Target, microsporidian ribosomal protein L35Ae (possibly a single domain of it): MQEALQNTTIPAVFVSHKRGLDVIHPERALLRINNVNNKETASKYIKNAVLFIYTNKKGETIYNNGVITRVHGNKGVVRAKFERNLCPKAIGQVVLVKLYKLENCQL

Starting antibody Fv: VH: EVQLVESGGGLVQPGGSLRLSCAASGFTSSINGMHWVRQAPGKGLEWVASIIPEYDFISYADSVKGRFTISADTSKNTAYLQMNSLRAEDTAVYYCARQKGNYLAYWGQGTLVTVSS VL: DIQMTQSPSSLSASVGDRVTITCRASQSIYNYLAWYQQKPGKAPKLLIYSNTKLQSGVPSRFSGSRSGTDFTLTISSLQPEDFATYYCQQHLGTTVTFGQGTKVEIK

Co-folded model of the target and the binder:
Amino acid sequence: MQEALQNTTIPAVFVSHKRGLDVIHPERALLRINNVNNKETASKYIKNAVLFIYTNKKGETIYNNGVITRVHGNKGVVRAKFERNLCPKAIGQVVLVKLYKLENCQL
Amino acid sequence: EVQLVESGGGLVQPGGSLRLSCAASGFTSSINGMHWVRQAPGKGLEWVASIIPEYDFISYADSVKGRFTISADTSKNTAYLQMNSLRAEDTAVYYCARQKGNYLAYWGQGTLVTVSS
Amino acid sequence: DIQMTQSPSSLSASVGDRVTITCRASQSIYNYLAWYQQKPGKAPKLLIYSNTKLQSGVPSRFSGSRSGTDFTLTISSLQPEDFATYYCQQHLGTTVTFGQGTKVEIK
């Protein structure tokens, strides 16, 4: 992780995409933020910028920006949207929660 | 109207102390990050310190660590910079800036600190 | 830390000229770069954030671009009010690094 992001982000885990009635909503990623276990605490992160960083097969670092849009359920899970939908193979990988908000949830 | 007003600058001897204030007004939401950026006469911009009270985040430039302390009083919408053990190289105009997102969208007009024997 | 190397340190140009200013990052910062304008005796003013996005009220003659870690501020047709010093600033995380500045002077 780049030094500029170290200690200036909170780790989260990409848990799954939102599902409903046999439909997957790939534009709606579910994140579990480290040490966030209830709805009240999770709501403090609505509008926060998020970042998913990965290395593609060419060895290039890819930055995928996102934003937390709402709380999902009562156990501290949040819903985020990203500029590019997360691949299901990214489940379990770290997403970085940034320490600032995006106005109107705009990327 | 959004406004940032710095105060507390002046002339001080080396080894002395000074406290700067940055009062923010006209913002409709809770404070995002507040930053101090200084500019020595004829020189470029140098970041000094940052505070984001909501996340208990504080960070300092290496040149001021251990000597300067940033703090905030969110009830007064004011950030502070306590400057101790001042040196001649700390002579500068000190700006406060408020972030929008993670870039510095709002700036005060600055307050001059002169460290001279 | 991320170092920002700005060039040239100064330039002279005439009204109507196309002006380019370059800023190089010591490592990848993707599009997390801002440009500021500062006139003598005044505070810096944000021109561009996220490399390509114009701050409200900034004329469209200003534009930003990136090639890898090289960033360019372009003024397509220099106006009398554009004679100032320009700074780049990385904003990948919460920590801040400025370039050394480029003074644009009237020829």
């Amino acid at each position: 992780m780049q030094e500029a992001l170290q200690n200036t982000t909170i780790p989260a885990v990409f848990v799954s995409h939102k599902r409903g009635l046999d439909v997957i909503h790939p534009e709606r990623a579910l994140l579990r933020i480290n040490n966030v276990n209830n709805k009240e605490t999770a709501s403090k992160y609505i509008k926060n910028a998020v970042l998913f960083i990965y290395t593609n097969k060419k060895g290039e670092t890819i930055y995928n920006n996102g934003v937390i849009t709402r709380v999902h359920g009562n156990k501290g899970v949040v819903r985020a949207k990203f500029e590019r939908n997360l691949c299901p193979k990214a489940i379990g990988q770290v997403v970085l929660v940034k320490l600032y908000k995006l106005e109107n949830c705009q990327l | 109207e959004v406004q940032l007003v710095e105060s507390g600058g002046g002339l001080v001897q080396p080894g002395g102390s000074l406290r700067l204030s940055c009062a923010a007004s006209g913002f409709t939401s809770s404070i995002n990050g507040m930053h101090w950026v200084r500019q020595a006469p004829g020189k470029g911009l140098e970041w000094v310190a940052s505070i984001i009270p909501e996340y208990d985040f504080i960070s300092y430039a290496d040149s001021v660590k251990g000597r300067f302390t940033i703090s905030a009083d969110t009830s007064k919408n004011t950030a502070y910079l306590q400057m101790n053990s001042l040196r001649a190289e700390d002579t500068a105009v000190y700006y406060c800036a408020r972030q929008k997102g993670n870039y510095l969208a709002y700036w005060g007009q600055g307050t001059l600190v002169t460290v001279s024997s | 830390d991320i170092q920002m190397t700005q060039s040239p340190s100064s330039l002279s140009a005439s009204v109507g000229d196309r002006v380019t200013i370059t800023c190089r990052a010591s490592q990848s910062i993707y599009n997390y770069l801002a440009w500021y304008q500062q006139k003598p005796g005044k505070a810096p003013k944000l021109l561009i954030y996220s490399n390509t996005k114009l701050q409200s009220g900034v004329p469209s003659r200003f534009s930003g671009s990136r090639s890898g870690t090289d960033f360019t501020l372009t003024i397509s047709s220099l106006q009398p009010e554009d004679f100032a010093t320009y700074y780049c600033q990385q904003h990948l995380g919460t920590t801040v690094t400025f370039g050394q500045g480029t003074k644009v002077e009237i020829k």

The site comprised the target's N-terminal segment, strand residues including Asn48, Tyr63, Asn65 and Tyr100, and the loop residues Lys98 and Leu99. Binder residues are marked VH or VL and numbered sequentially along each chain; unmarked residues belong to the target. All structures and binding outcomes described here were predicted by computation, and none came from an assay.

In the starting model, VH Tyr55 and VH Phe57 of CDR-H2 both rested on Leu99, while VH Asn102 of CDR-H3 engaged Tyr100. VL Tyr30 and VL Leu92 lay against Tyr63, VL Tyr32 hydrogen-bonded to Asn65 and Lys98, and VL Ser28 and VL Thr94 met the N-terminal segment.

## VH G101I

The VH G101I variant was predicted to bind about as well as the starting design. In CDR-H3, VH Gly101 had only grazed Tyr100 and Lys101, whereas isoleucine packed against Tyr100. The position evidently had room for a side chain, but this nonpolar contact brought no clear gain, and the substitution was not kept.

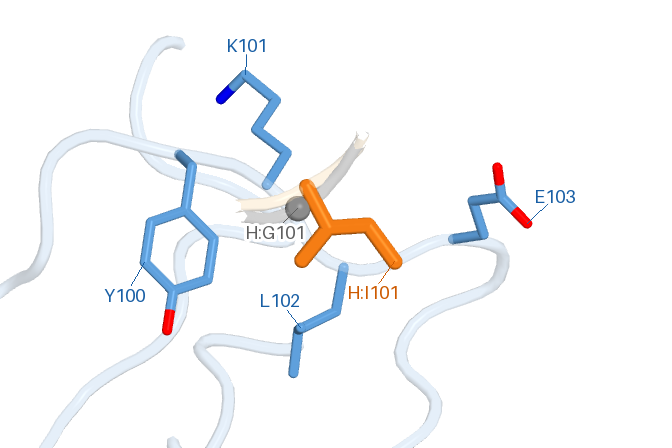
VH G101I near Tyr100, Lys101 and Leu102, with the old side chain in gray, the new one in orange and target residues in blue. Only one of the repeated predictions is pictured each time, with dashes for its possible hydrogen bonds; the text follows the consensus of the predictions, so the two can differ.

## VH Y55F + VL Y30L

Our calculations indicated that VH Y55F + VL Y30L strongly disfavored complex formation. VH Tyr55 had hydrogen-bonded to Asn48 and packed on Leu99, and VL Tyr30 of CDR-L1 had leaned on Tyr63. The variant could not be placed reliably on the target. Losing either the VH hydroxyl or the VL ring might have been responsible.

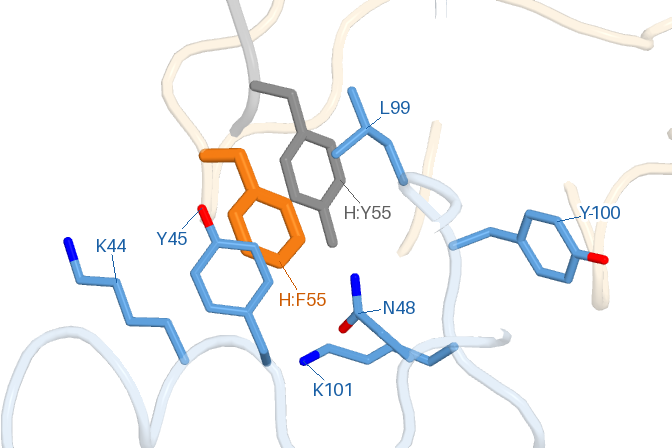
VH Y55F beside Tyr45, Asn48 and Leu99.

## VH Y55W + VH G101Y

Grafting VH Y55W + VH G101Y onto the starting design greatly loosened its modelled grip. Tryptophan gave up the Asn48 hydrogen bond, packed against Ile10, Tyr45 and Leu99, and bonded to the Leu99 backbone. The new tyrosine reached Ala49, Tyr100 and Leu102. Elsewhere, hydrogen bonds from VH Asn102 to Tyr100 and from the VL Leu92 backbone to Lys98 disappeared, suggesting that the two rings together gained packing at the expense of existing polar contacts.

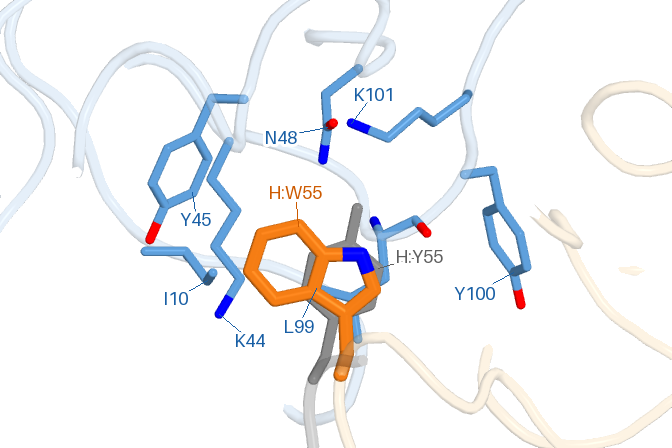
VH Y55W among Ile10, Tyr45, Asn48 and Leu99.

## VH F57G

The predicted affinity of the VH F57G variant sank far below that of the starting design. The phenyl ring had covered Thr8 and Leu99, and without it no dependable binding arrangement emerged. Glycine offers no side chain to bury and makes a backbone more flexible, either of which could have weakened the hold of CDR-H2.

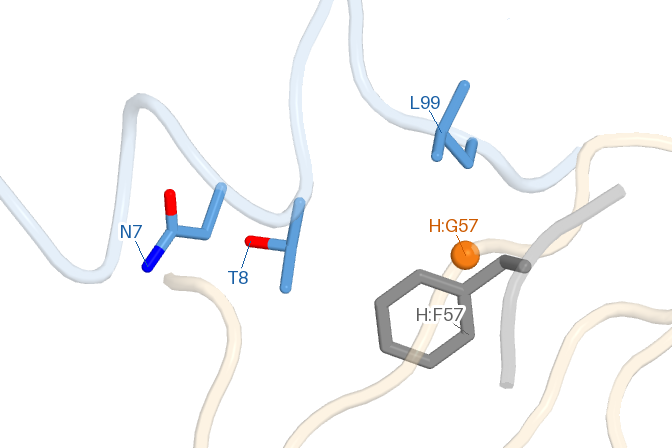
VH F57G near Asn7, Thr8 and Leu99.

## VL L92V

VL L92V was predicted to hinder binding severely. In CDR-L3, VL Leu92 had packed against Leu5 and Tyr63 while its backbone hydrogen-bonded to Lys98. With valine, the binder's placement became uncertain. Valine is also hydrophobic, but it is shorter and branches closer to the backbone, so it may have failed to span the two target side chains.

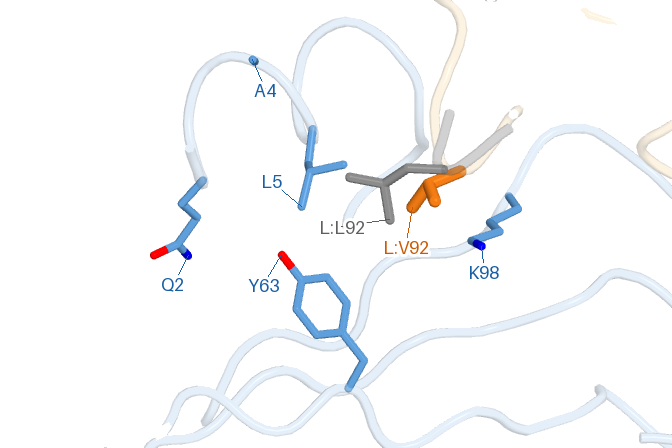
VL L92V near Leu5, Tyr63 and Lys98.

## VH Y55I + VH K100G

The VH Y55I + VH K100G variant was computed to be a far worse binder than the starting design, and gave no trustworthy complex. Isoleucine lacked the ring and hydroxyl with which tyrosine had engaged Leu99 and Asn48. VH Lys100 had scarcely reached Glu103, although glycine there could have loosened CDR-H3. The two effects could not be separated.

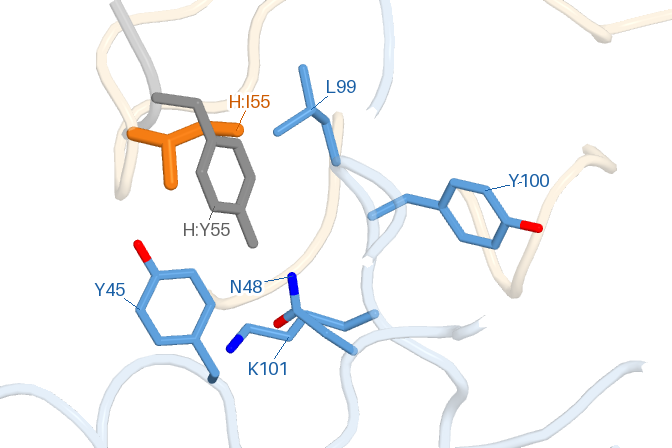
VH Y55I beside Tyr45, Asn48 and Leu99.

## VL Y32L + VL T95W

Our calculations indicated that VL Y32L + VL T95W heavily disfavored the complex, whose geometry was left in doubt. Leucine could not reproduce the hydrogen bonds from VL Tyr32 in CDR-L1 to Asn65 and Lys98. Tryptophan added considerable bulk in CDR-L3, where VL Thr95 had only brushed Ala4. Lost bonding and crowding were both plausible causes.

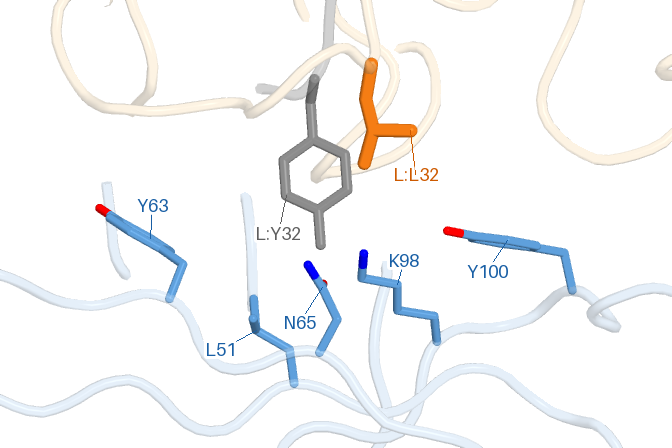
VL Y32L near Tyr63, Asn65 and Lys98.

## VH Y55F + VH N102D

Introducing VH Y55F + VH N102D loosened the predicted grip on the target. Phenylalanine packed on Tyr45 and Leu99 but had no hydroxyl for Asn48. Aspartate preserved the asparagine's packing and hydrogen bond with Tyr100 and added a salt bridge to Lys98, while VL Tyr32 lost its bond to that lysine. The salt bridge may thus have displaced an existing interaction, and the pair was not kept.

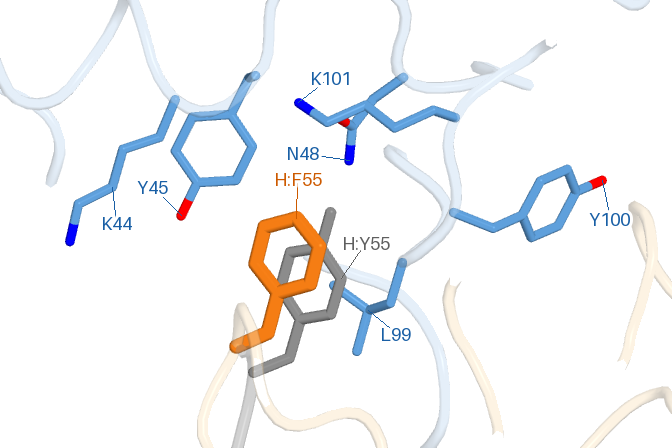
VH Y55F among Lys44, Tyr45, Asn48 and Leu99.

## VL L92F

The computed affinity of the VL L92F variant fell well below that of the starting design. No reliable complex was found to replace the one in which leucine met Leu5, Tyr63 and Lys98. Since the smaller valine and the larger phenylalanine had both fared poorly, this position appeared to demand a particular shape as well as hydrophobicity.

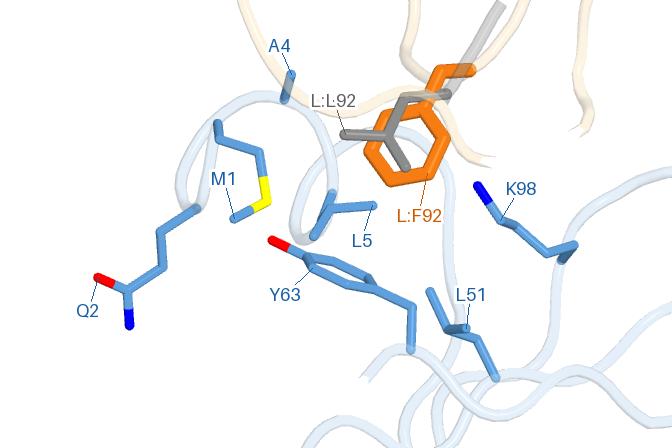
VL L92F near Leu5, Leu51, Tyr63 and Lys98.

## VL G93D

VL G93D was roughly neutral for predicted binding. In CDR-L3, VL Gly93 had made only glancing contact with Ala4, Leu5 and Thr8. Aspartate packed on Ala4 and Leu5, and VL Gln27 gained a hydrogen bond to Gln2. The cost of placing a charge against nonpolar residues may have offset these additions, and glycine was retained.

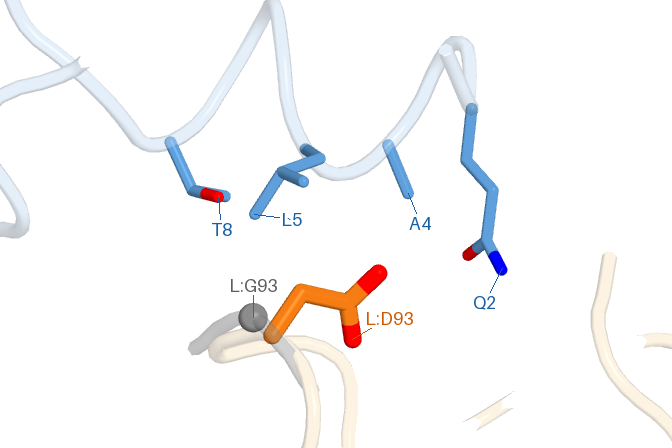
VL G93D beside Ala4, Leu5 and Thr8.

## VH Y55R + VL Y30R

The VH Y55R + VL Y30R variant was predicted to be a much poorer binder than the starting design, with no settled position on the target. Rings that had rested on Leu99 and Tyr63 gave way to long, flexible cations, and the tyrosine bond to Asn48 was forfeited. Repulsion from target lysines such as Lys44 and Lys101 was conceivable but not demonstrated.

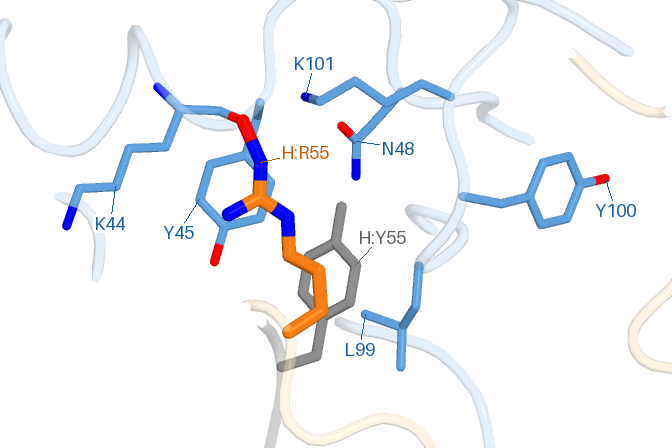
VH Y55R near Lys44, Asn48, Leu99 and Lys101.

## VL Y32A

Our calculations indicated that VL Y32A strongly disfavored association, and they yielded no credible complex. Alanine removed both the ring and the hydrogen bonds to Asn65 and Lys98. This single substitution showed that the tyrosine mattered in its own right, probably because its rigid ring held a hydroxyl within reach of these polar partners.

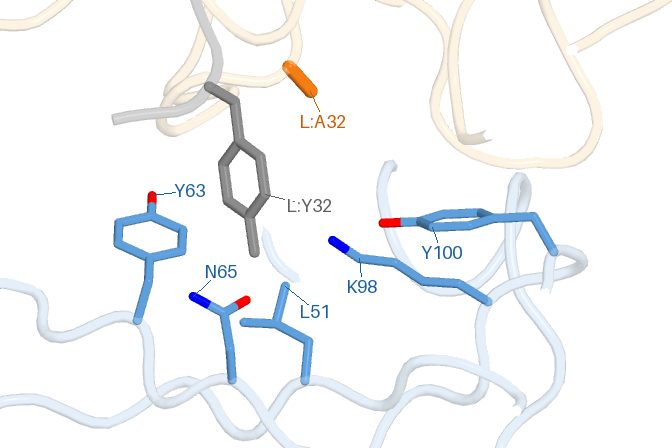
VL Y32A near Tyr63, Asn65 and Lys98.

## VH Y55E

Placing VH Y55E in the starting design sharply weakened its modelled hold, leaving the binding arrangement unresolved. Glutamate could in principle have accepted a hydrogen bond from Asn48, but it offered little to replace the ring on Leu99. A carboxylate, costly to strip of water, probably suited this largely nonpolar patch poorly.

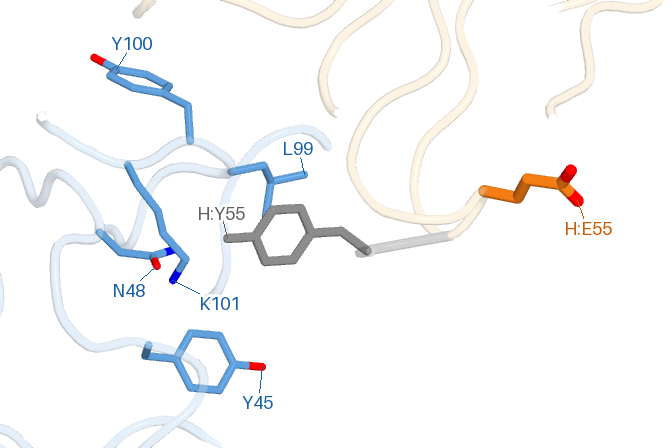
VH Y55E laid onto the earlier design's pose, beside Tyr45, Asn48 and Leu99.

## VL Y30D

The predicted affinity of the VL Y30D variant rose above that of the starting design. Aspartate maintained the packing on Tyr63 and added a hydrogen bond to Asn65, and the binder shifted on the target. A ring was therefore dispensable here; the short polar side chain may have allowed a better seating. This variant became the best design so far.

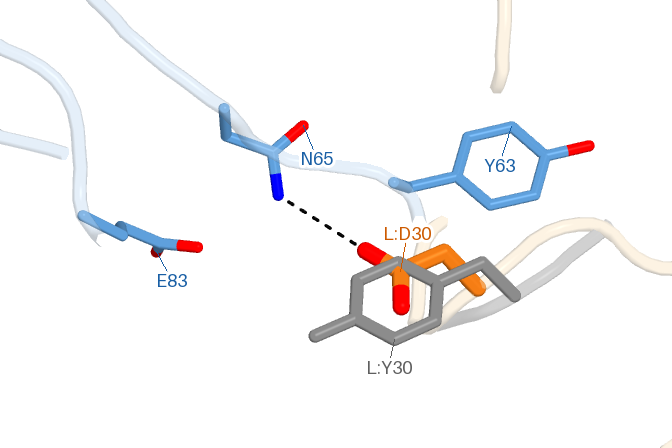
VL Y30D near Tyr63, Asn65 and Glu83.

## VH Y55W + VH G101R

Added to the design carrying VL Y30D, VH Y55W + VH G101R was predicted to help binding. VH Tyr55 had been packing on Tyr45 and Leu99 and bonding to Asn48. Tryptophan lost that bond but spread across Ile10, Lys44, Tyr45, Asn48 and Leu99. Where glycine had made little contact, arginine lay along Tyr100 and Leu102 and hydrogen-bonded to the Gln106 backbone. The binder shifted again, and both substitutions were carried forward.

The same tryptophan had fared badly alongside VH G101Y. Flexible arginine may have been easier to accommodate than a second ring, but VL position 30 also differed between those variants, so no single substitution could be credited.

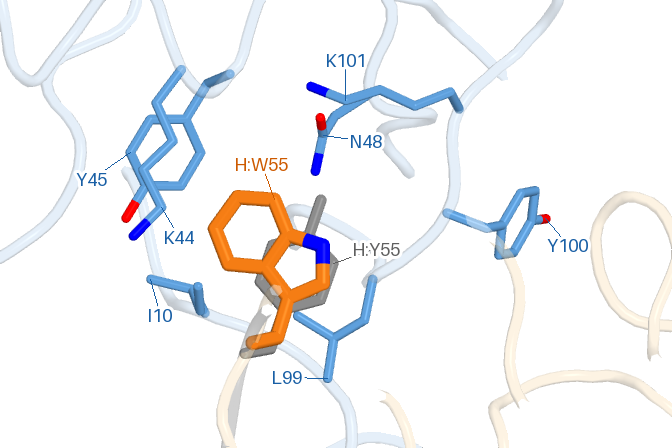
VH Y55W among Ile10, Lys44, Tyr45, Asn48 and Leu99.

## VL Q27N

The VL Q27N variant was computed to bind about as well as the best design so far. In CDR-L1, VL Gln27 had packed against Gln2, which the shorter asparagine hardly reached. This peripheral contact seemingly contributed little, and the substitution was not adopted.

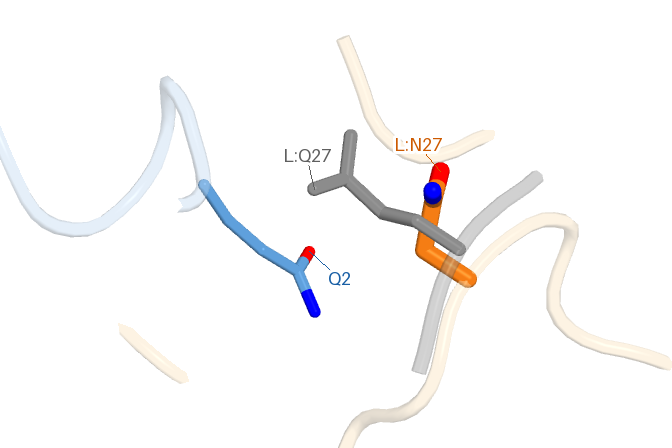
VL Q27N beside Gln2.

## VH I31T + VL D30S

Our calculations indicated that VH I31T + VL D30S disfavored complex formation relative to the best design so far, which was retained. Neither residue at VH position 31, in CDR-H1, touched the target consistently. Serine packed on Tyr63 as aspartate had, and the aspartate's bond to Asn65 was already absent from the parent model. The contacts thus left the decline unexplained; loss of charge or a change in CDR-H1 may have contributed.

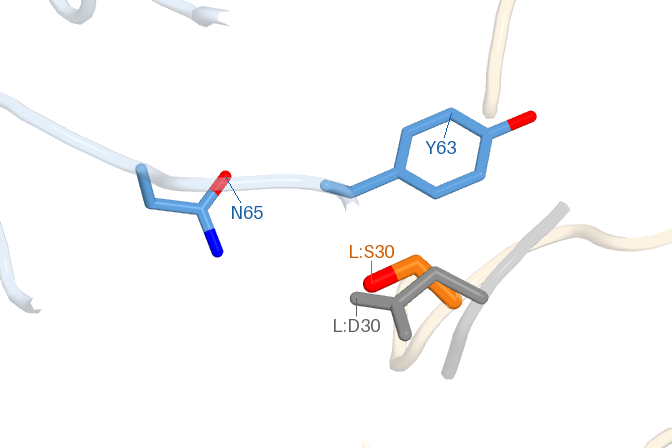
VL D30S near Tyr63 and Asn65.

## The final design and the target's preferences

The best design overall carried VL Y30D + VH Y55W + VH G101R. It was predicted to bind far better than the starting design, and its interface was modelled with confidence.

Final sequence: VH: EVQLVESGGGLVQPGGSLRLSCAASGFTSSINGMHWVRQAPGKGLEWVASIIPEWDFISYADSVKGRFTISADTSKNTAYLQMNSLRAEDTAVYYCARQKRNYLAYWGQGTLVTVSS VL: DIQMTQSPSSLSASVGDRVTITCRASQSIDNYLAWYQQKPGKAPKLLIYSNTKLQSGVPSRFSGSRSGTDFTLTISSLQPEDFATYYCQQHLGTTVTFGQGTKVEIK

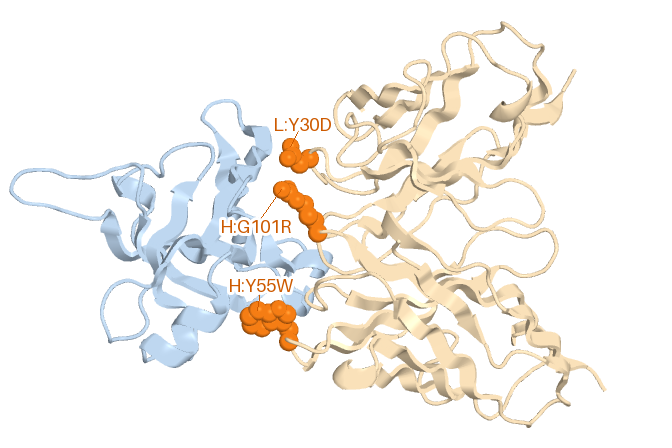
The whole final complex, with the target in pale blue, the binder in pale orange and the side chains that differ from the start as orange spheres.

On VH, the predictions favored aromatic cover for the patch around Leu99, supplied by phenylalanine at position 57 and by tyrosine or, in the final combination, tryptophan at position 55. That combination included VH Arg101, long enough to pack along Tyr100 and Leu102 and still reach the target backbone. Beside it, neutral VH Asn102 kept its hydrogen bond to Tyr100.

On VL, the predictions favored leucine at position 92, fitted against Leu5 and Tyr63 with its backbone bonded to Lys98, and tyrosine at position 32 to engage Asn65 and Lys98. Aspartate was the preferred residue beside Tyr63 at position 30, whereas positions 27 and 93 tolerated the substitutions tried.

The calculations argued against removing the rings at VH 55, VH 57 or VL 32, resizing VL Leu92, and pairing large aromatics at VH 55 and VH 101. Added packing or a new salt bridge did not ensure better predicted binding, and the variants that gained contacts while losing an existing hydrogen bond to Lys98 fared worse.